Mutations in a minibinder against a putative pre-16S rRNA nuclease

The target is a putative pre-16S rRNA nuclease from Bacteria candidate phyla.

Target sequence: MRIMAIDYGKKRVGIAISDSLCVISQPLLTLKAKSQKDLIARLKCIIEENNVGFVIVGNPLSHKGELTEMSQEIHRFLKKFRTSIDIKVKLWDERFTSRYALKIMKDIGLKKQKDKIDQIAASIMLDEYLKSQPARTI

Starting binder: NDEDENQAVRLYLALGKIAIEAPSLEEARRRIRKSLRALRRKGVKSKRRYAVVRLFLRKVREAEARQ

Here is the predicted structure of the unmutated complex.
């Protein structure tokens, strides 16, 4: 099975997936969904087509402790996601991941403003998640 | 410039697919090195594109070390 990472945003959502051994990631696509319902329907298809068994969702605004519009939107998304798709999903703290992703993008000379960059950011986040997990296998 | 950056993004996406689609990390490394040789053969001068290839070789080496 594969792991999916979601870099959630108001206008665009970046998607990445791992290999079947969960050791490396790829950018998959960037979605411009018109609603959370549309987004979840598209995600369900991707999850099924790619044999995804676990999802991480970036939490880009875990700063401060105040509910922000983005924080509220991510929570509404997760509520619908969990009722619509029977898969384990985890919020992944992006405070350090966002800085690392920016460093990687700077090192290779990419700007974070293009829509295909969102799926690259999701891939970087997924790579960091994979590195943080104990070596497992068999 | 925008075109060079667009080409680096396309290369990132292509190498990501190569890395996942390869039947092993060794084969992924081989295919990524093939991409590097193709850039050299064409005389490509893009620092961005070479940085992307080096990043993917590093990703594969790090993944190999975790296995």
């Amino acid at each position: 099975m594969r792991i999916m990472a979601i870099d959630y945003g108001k206008k665009r959502v970046g998607i990445a997936i791992s290999d079947s051994l969960c050791v490396i990631s790829q950018p998959l696509l960037t979605l411009k969904a018109k609603s959370q319902k549309d987004l979840i329907a598209r995600l369900k298809c991707i999850i099924e087509e790619n044999n995804v068994g676990f999802v991480i969702v970036g939490n880009p605004l875990s700063h401060k402790g105040e509910l922000t519009e983005m924080s509220q939107e991510i929570h509404r998304f997760l509520k619908k996601f969990r009722t619509s798709i029977d898969i384990k999903v985890k919020l992944w703290d992006e405070r350090f991941t966002s800085r690392y992703a920016l460093k990687i993008m700077k090192d290779i000379g990419l700007k974070k403003q293009k829509d295909k960059i969102d799926q690259i950011a999701a891939s970087i986040m997924l790579d960091e998640y994979l590195k943080s997990q104990p070596a497992r296998t068999i | 410039n925008d075109e060079d950056e667009n080409q680096a993004v396309r290369l990132y996406l292509a190498l990501g697919k190569i890395a996942i689609e390869a039947p092993s990390l060794e084969e992924a490394r081989r295919r990524i090195r093939k991409s590097l040789r193709a850039l050299r053969r064409k005389g490509v001068k893009s620092k961005r594109r070479y940085a992307v290839v080096r990043l993917f070789l590093r990703k594969v080496r790090e993944a190999e070390a975790r296995q």

All structures and effects on binding are computed, not measured, and reflect how a structure prediction model judges the interface.

Mutant 1. Val52Trp + Lys59Thr alters binder helix 3, where Val52 touches target Ile108, and Lys59 lies against target Ile24 and forms a salt bridge with Asp127. The modelled interaction gets much weaker, and no reliable binding pose emerges. Crowding by tryptophan or loss of the charge pair could be responsible.

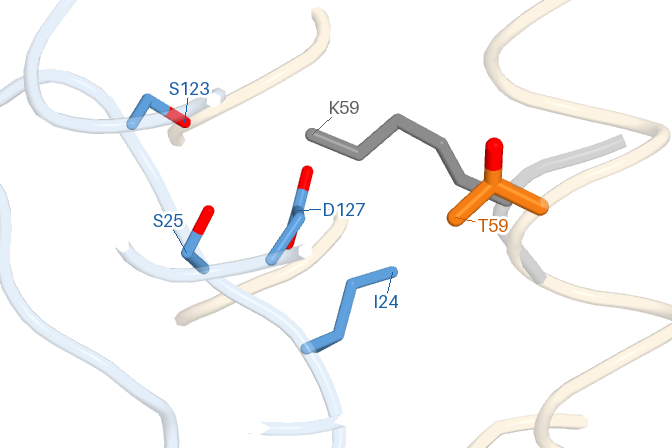
Lys59Thr, with the old side chain gray, the new one orange, and target Ile24, Ser25, Ser123 and Asp127 blue. Throughout, dashed lines are the polar contacts of just the one model drawn; the text counts only contacts that most of the models share.

Mutant 2. Lys17His + Lys59Ile replaces the same salt-bridging lysine, along with a helix 1 residue whose backbone hydrogen-bonds to target Gln26. The pair is expected to hurt binding severely. The binder cannot be placed with confidence. Isoleucine cannot pair with target Asp127, a plausible cause, although His17 may contribute.

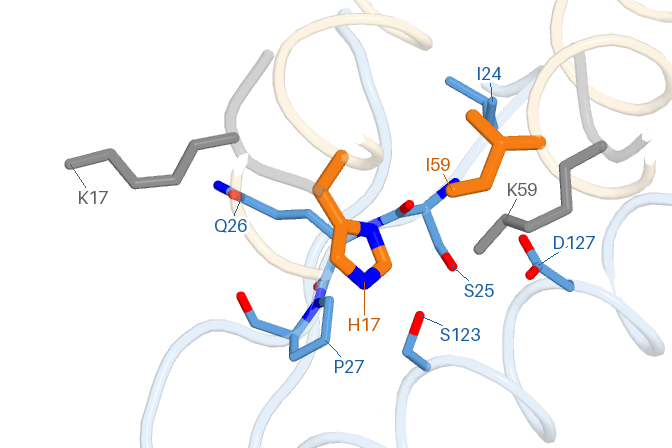
Lys59Ile and Lys17His near target Ile24, Gln26 and Asp127.

Mutant 3. Leu55Phe enlarges a helix 3 side chain that rests on target Ile104. The modelled interaction gets stronger, and this mutant becomes the running best. Phe55 reaches both Ile104 and Ile108 of the target, suggesting that the ring covers this hydrophobic patch more fully. Binder Tyr12 also gains contact with target Leu110, and binder Lys59 a hydrogen bond to the target's Ser25 backbone.

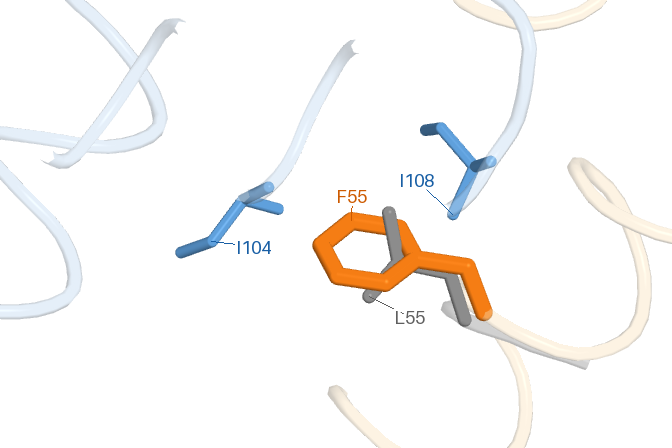
Leu55Phe beside target Ile104 and Ile108.

Mutant 4. Ile20Val + Arg54Tyr trims a helix 1 residue touching target Ser18, Asp19, Ile24, Ser25 and Gln26, and replaces a helix 3 residue with no steady target contact. The combination is expected to help and is carried forward. Val20 keeps the same neighbours, and Tyr54 finds no lasting partner. Binder Ala19 now meets target Ile24, while binder Phe55 loses target Ile108. Valine may let the helix settle closer, but neither mutation is tested alone.

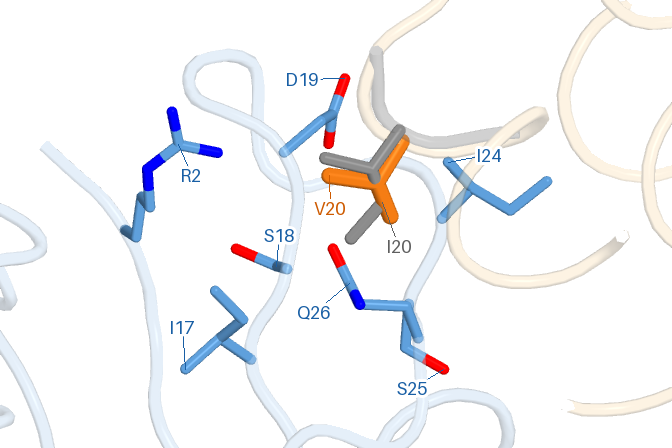
Ile20Val among target Ser18, Asp19, Ile24, Ser25 and Gln26.

Mutant 5. In Glu5Pro + Phe55Tyr + Ala63Met + Arg66Leu, Glu5 of helix 1 starts against the target loop from Leu110 to Gln113, hydrogen-bonding to its backbone. In helix 3, Phe55 touches target Ile104, Ala63 touches target Ile24, and Arg66 contacts target Lys131 and bonds to the Val23 backbone. A far weaker modelled interaction results, without a dependable pose. Proline and leucine both remove hydrogen-bonding side chains, possibly loosening both ends of the interface.

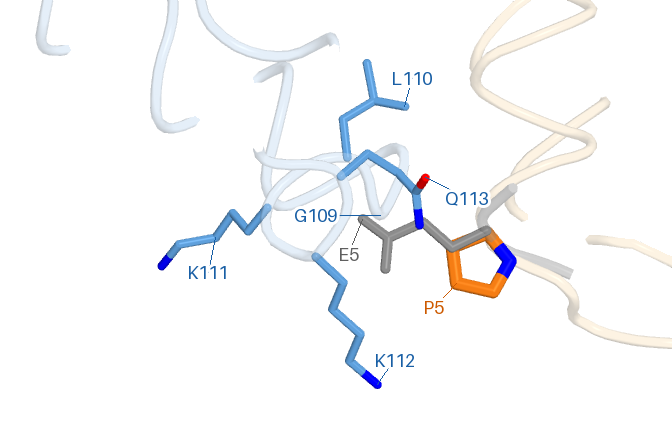
Glu5Pro beside target residues Gly109 to Gln113.

Mutant 6. Tyr12Val + Val20Asn changes helix 1, where Tyr12 lies against target Pro27, Ile108, Leu110 and Ile120, and Val20 sits by target Ser18, Asp19 and Ile24 to Gln26. Predicted binding suffers greatly, and the docking is uncertain. Valine probably fills too little of the ring's space, while asparagine brings a polar group into a closely packed site.

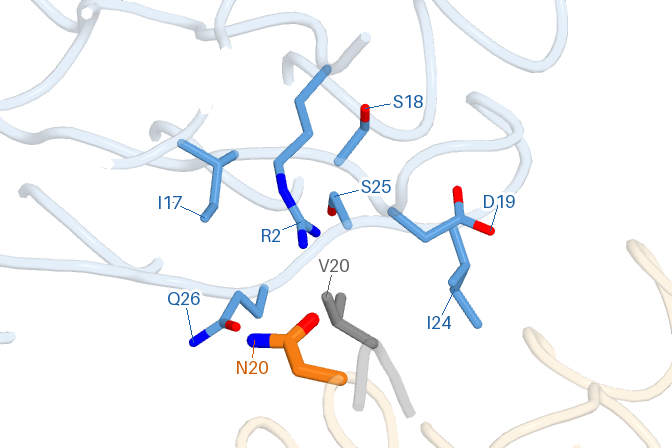
Val20Asn near target Ser18, Asp19, Ser25 and Gln26.

Mutant 7. Glu5Lys + Tyr12Phe + Ala19Val + Glu26Lys changes three helix 1 residues, which respectively contact the target's Leu110 loop, the patch around Pro27, and Ile24. Binder Glu26, in helix 2, has no stable target partner. The modelled interaction strengthens, so all four mutations join the running best. Phe12 keeps target Pro27, Ile108 and Ile120 but loses Leu110, and Val19 keeps target Ile24. Lys5 retains target Leu110, but gives up the backbone hydrogen bonds and approaches the like-charged target Lys114. Binder Val9 gains target Ile117, and binder Leu13 loses target Lys116. More hydrophobic packing at positions 12 and 19 may outweigh the losses, though the contributions cannot be separated.

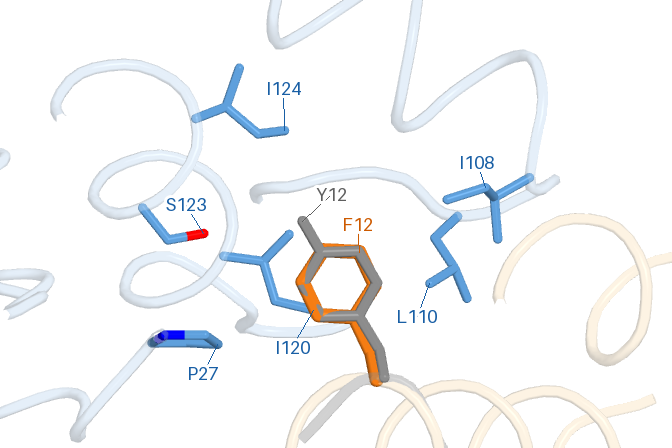
Tyr12Phe with target Pro27, Ile108, Leu110 and Ile120.

Mutant 8. Val9Met + Phe12Tyr + Phe55Gln + Ala63Lys affects Val9 in helix 1, which touches target Leu110 and Ile117, the rings on target Pro27 and Ile104, and Ala63, which grazes target Val23 and Ile24. These mutations are expected to hurt badly, and leave no trustworthy pose. Tyr12 is tolerated in earlier designs, so the longer Met9 or the polar Gln55 and Lys63 facing hydrophobic surfaces are likelier causes.

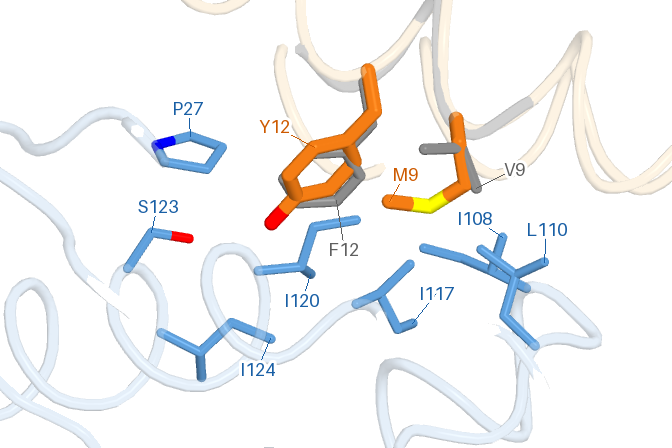
Phe12Tyr and Val9Met near target Pro27, Ile108, Leu110 and Ile117.

Mutant 9. Phe12Tyr + Lys17His + Val20Ala + Arg66Gln changes, in order, binder residues that cover target Pro27, brush Gln26, sit against Ser18 and Asp19, and bond to the Val23 backbone. The modelled interaction weakens sharply, with the binder's position unresolved. Alanine may leave a gap, and glutamine may not reach as far as arginine.

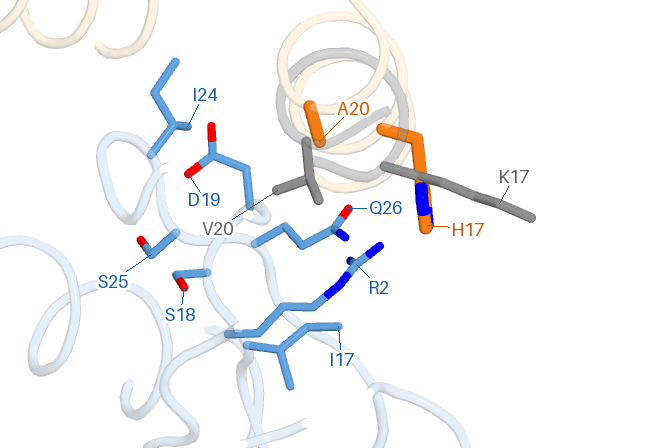
Val20Ala and Lys17His near target Ser18, Asp19, Ser25 and Gln26.

Mutant 10. Leu13Met + Arg48Val + Ala63Val + Arg66Tyr replaces Leu13 of helix 1, which touches target Pro27 and Gln119, and the marginal contact Ala63. It also removes the helix 3 arginines that hydrogen-bond to the target backbone at Gly109 and Val23. A large loss of binding is predicted. No convincing complex forms, perhaps because both arginine anchors are gone.

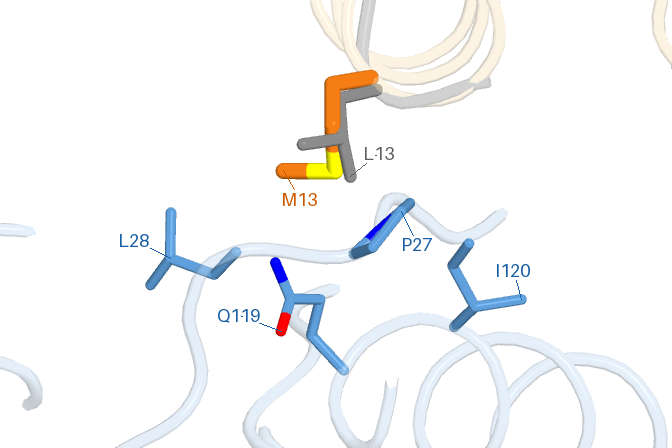
Leu13Met with target Pro27, Leu28, Gln119 and Ile120.

Mutant 11. Val9Ile + Leu13Ile + Val20Thr + Lys59Asn alters helix 1 residues that meet target Leu110, Gln119 and Ser18, among others, and the lysine that engages target Ile24, Ser25 and Asp127. The modelled interaction becomes much weaker. Ile9 trades target Leu110 for Ile120, and Ile13 keeps only target Pro27. Thr20 hydrogen-bonds to target Gln26 but loses Ser18 and Ser25, while Asn59 hydrogen-bonds to target Asp127 and Lys131. These neutral bonds, and a few new contacts elsewhere, apparently do not make up for the lost salt bridge and packing.

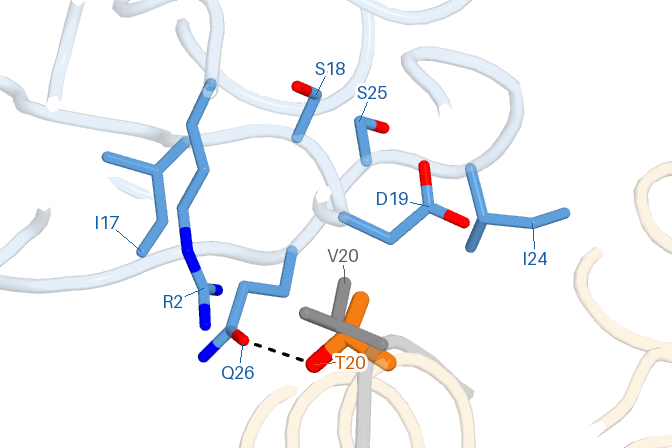
Val20Thr among target Ser18, Asp19, Ile24 and Gln26.

Mutant 12. Val19Ala + Ala51Val + Arg66Lys + Gln67Asn involves Val19 on target Ile24, Ala51 of helix 3 on target Ile108, Arg66 on target Val23 and Lys131, and the terminal Gln67, which skims target Val23. Predicted binding is essentially unchanged, and the mutations are not kept. Ala19 still meets target Ile24, and Val51 adds target Asp107. Lys66 bonds to the target backbone at Leu130 and Gln133, and Asn67 does so at Arg136. The new contacts may simply offset the old.

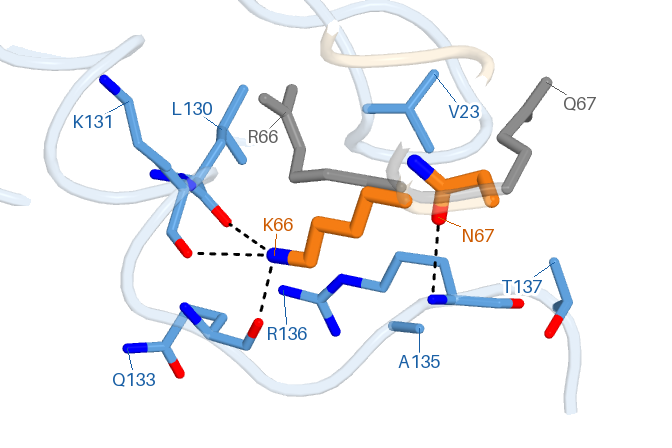
Arg66Lys and Gln67Asn near target Val23, Leu130, Gln133 and Arg136.

Mutant 13. Phe12Leu + Arg48Glu + Arg66Phe + Gln67Glu replaces the ring on target Pro27, Ile108 and Ile120, both backbone-binding arginines, and the terminal residue near target Val23. The set is expected to hurt greatly, and the pose is indeterminate. Neither Glu48 nor Phe66 has a side chain that donates hydrogen bonds, and leucine may underfill the ring's site.

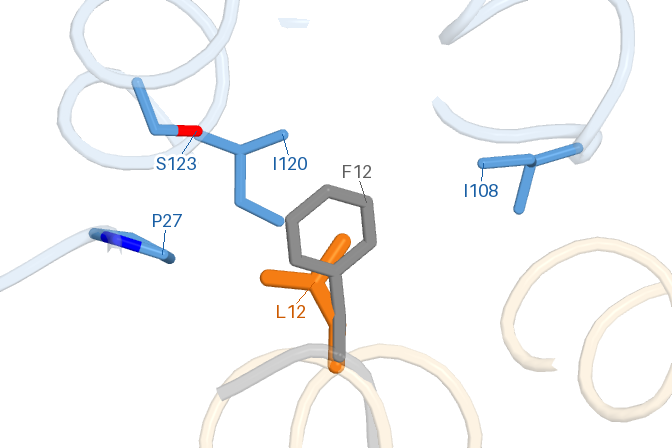
Phe12Leu with target Pro27, Ile108, Ile120 and Ser123.

Mutant 14. Ala51Arg + Phe55His + Arg66Glu + Gln67Arg changes two binder residues on target Ile108 and Ile104, and two beside target Val23. The modelled interaction is far weaker and lacks a settled geometry. Arg51 and His55 probably suit the isoleucines poorly, and Glu66 cannot reproduce arginine's bond to the target backbone.

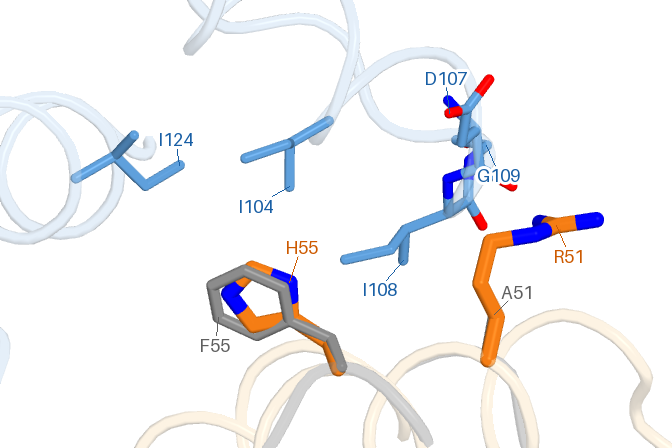
Phe55His and Ala51Arg near target Ile104, Asp107 and Ile108.

Mutant 15. Glu62Pro replaces a helix 3 residue that forms a salt bridge with target Lys131. This single mutation is expected to hurt severely, with no credible pose remaining. Proline removes the charge and tends to disrupt helices, and either effect could account for the result.

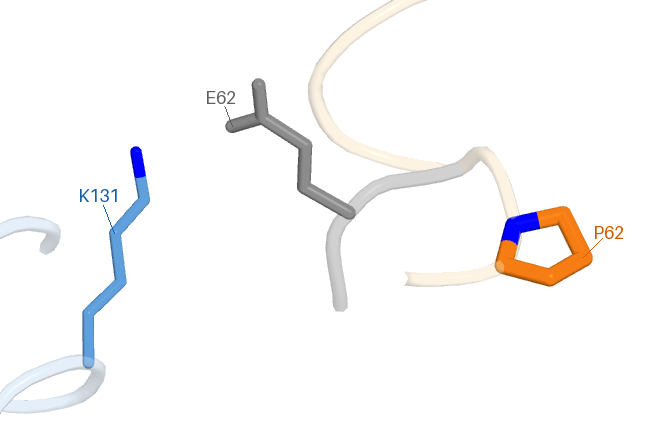
Glu62Pro beside target Lys131.

Mutant 16. Val20Gln + Phe55Leu exchanges the valine on target Ser18, Asp19, Ser25 and Gln26, and the ring on target Ile104. The modelled interaction weakens greatly. The binder shifts, with Gln20 touching only target Gln26, and binder Lys5 and Val9 both leaving target Leu110. Leu55 still meets target Ile104. Reversing Leu55Phe probably costs something, and the long, polar glutamine seems a poor fit for valine's site.

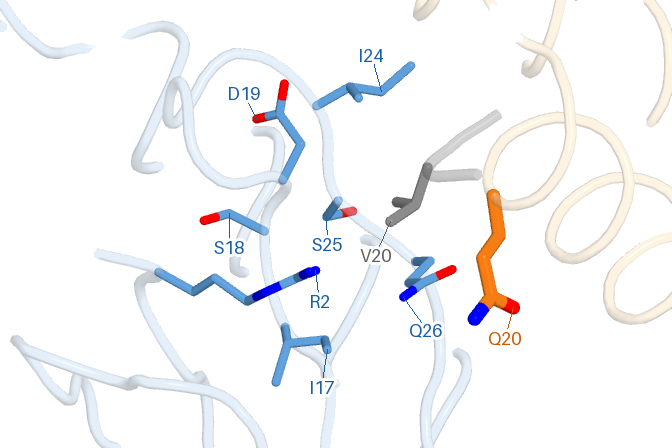
Val20Gln near target Ser18, Asp19, Ser25 and Gln26.

Mutant 17. Lys59Asp reverses the charge of the residue that touches target Ile24, hydrogen-bonds to Ser25 and pairs with Asp127. Much weaker binding is predicted, and the binder has no well-defined placement. Aspartate is probably too short for those contacts and repels target Asp127, consistent with the losses in every other mutant lacking Lys59.

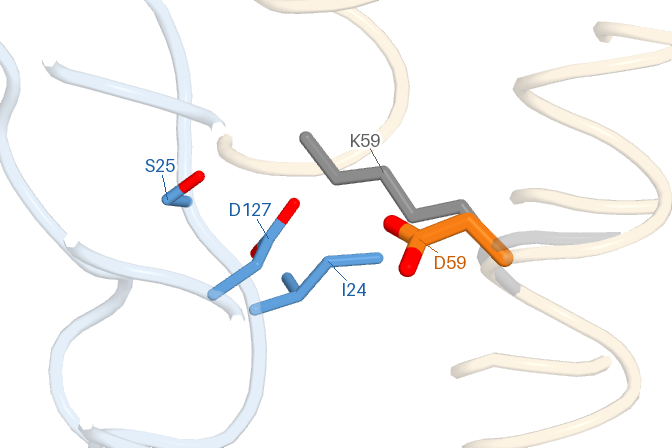
Lys59Asp with target Ile24, Ser25 and Asp127.

The best design overall is mutant 7, which carries Glu5Lys + Tyr12Phe + Ala19Val + Ile20Val + Glu26Lys + Arg54Tyr + Leu55Phe relative to the start. Its modelled interaction is far stronger than the starting binder's, and its interface is predicted with confidence.

Final binder: NDEDKNQAVRLFLALGKIVVEAPSLKEARRRIRKSLRALRRKGVKSKRRYAVVYFFLRKVREAEARQ

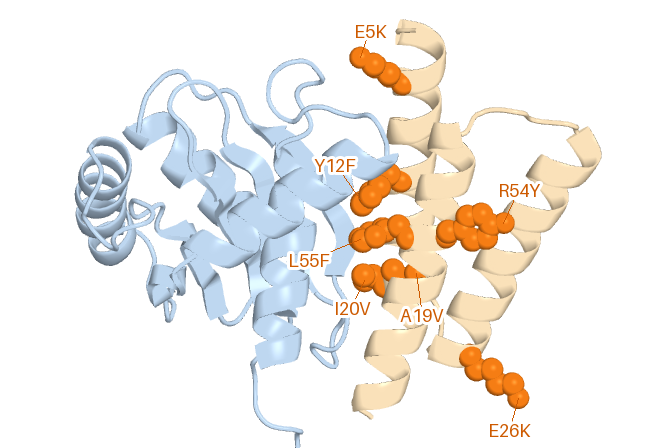
The final complex, with the target pale blue, the binder pale orange and side chains that differ from the start as orange spheres.

The predictions favor hydrophobic contacts along binder helices 1 and 3. In helix 1, these are Phe12 against target Pro27, Ile108 and Ile120, aliphatic side chains at positions 9, 13 and 19, and a compact, branched, nonpolar Val20 beside target Ser18 and Gln26. In helix 3, Ala51 and Val52 meet target Ile108, and Phe55, the only gain shown by a single mutation, covers target Ile104.

Around this core, the predictions favor Lys59 paired with target Asp127, Glu62 paired with target Lys131, and long hydrogen-bond donors at binder positions 48 and 66 that reach the target backbone. They argue most directly against aspartate at 59 and proline at 62. Combined mutations also suggest avoiding neutral residues at 59, polar ones at 20 or 55, and loss of the ring at 12.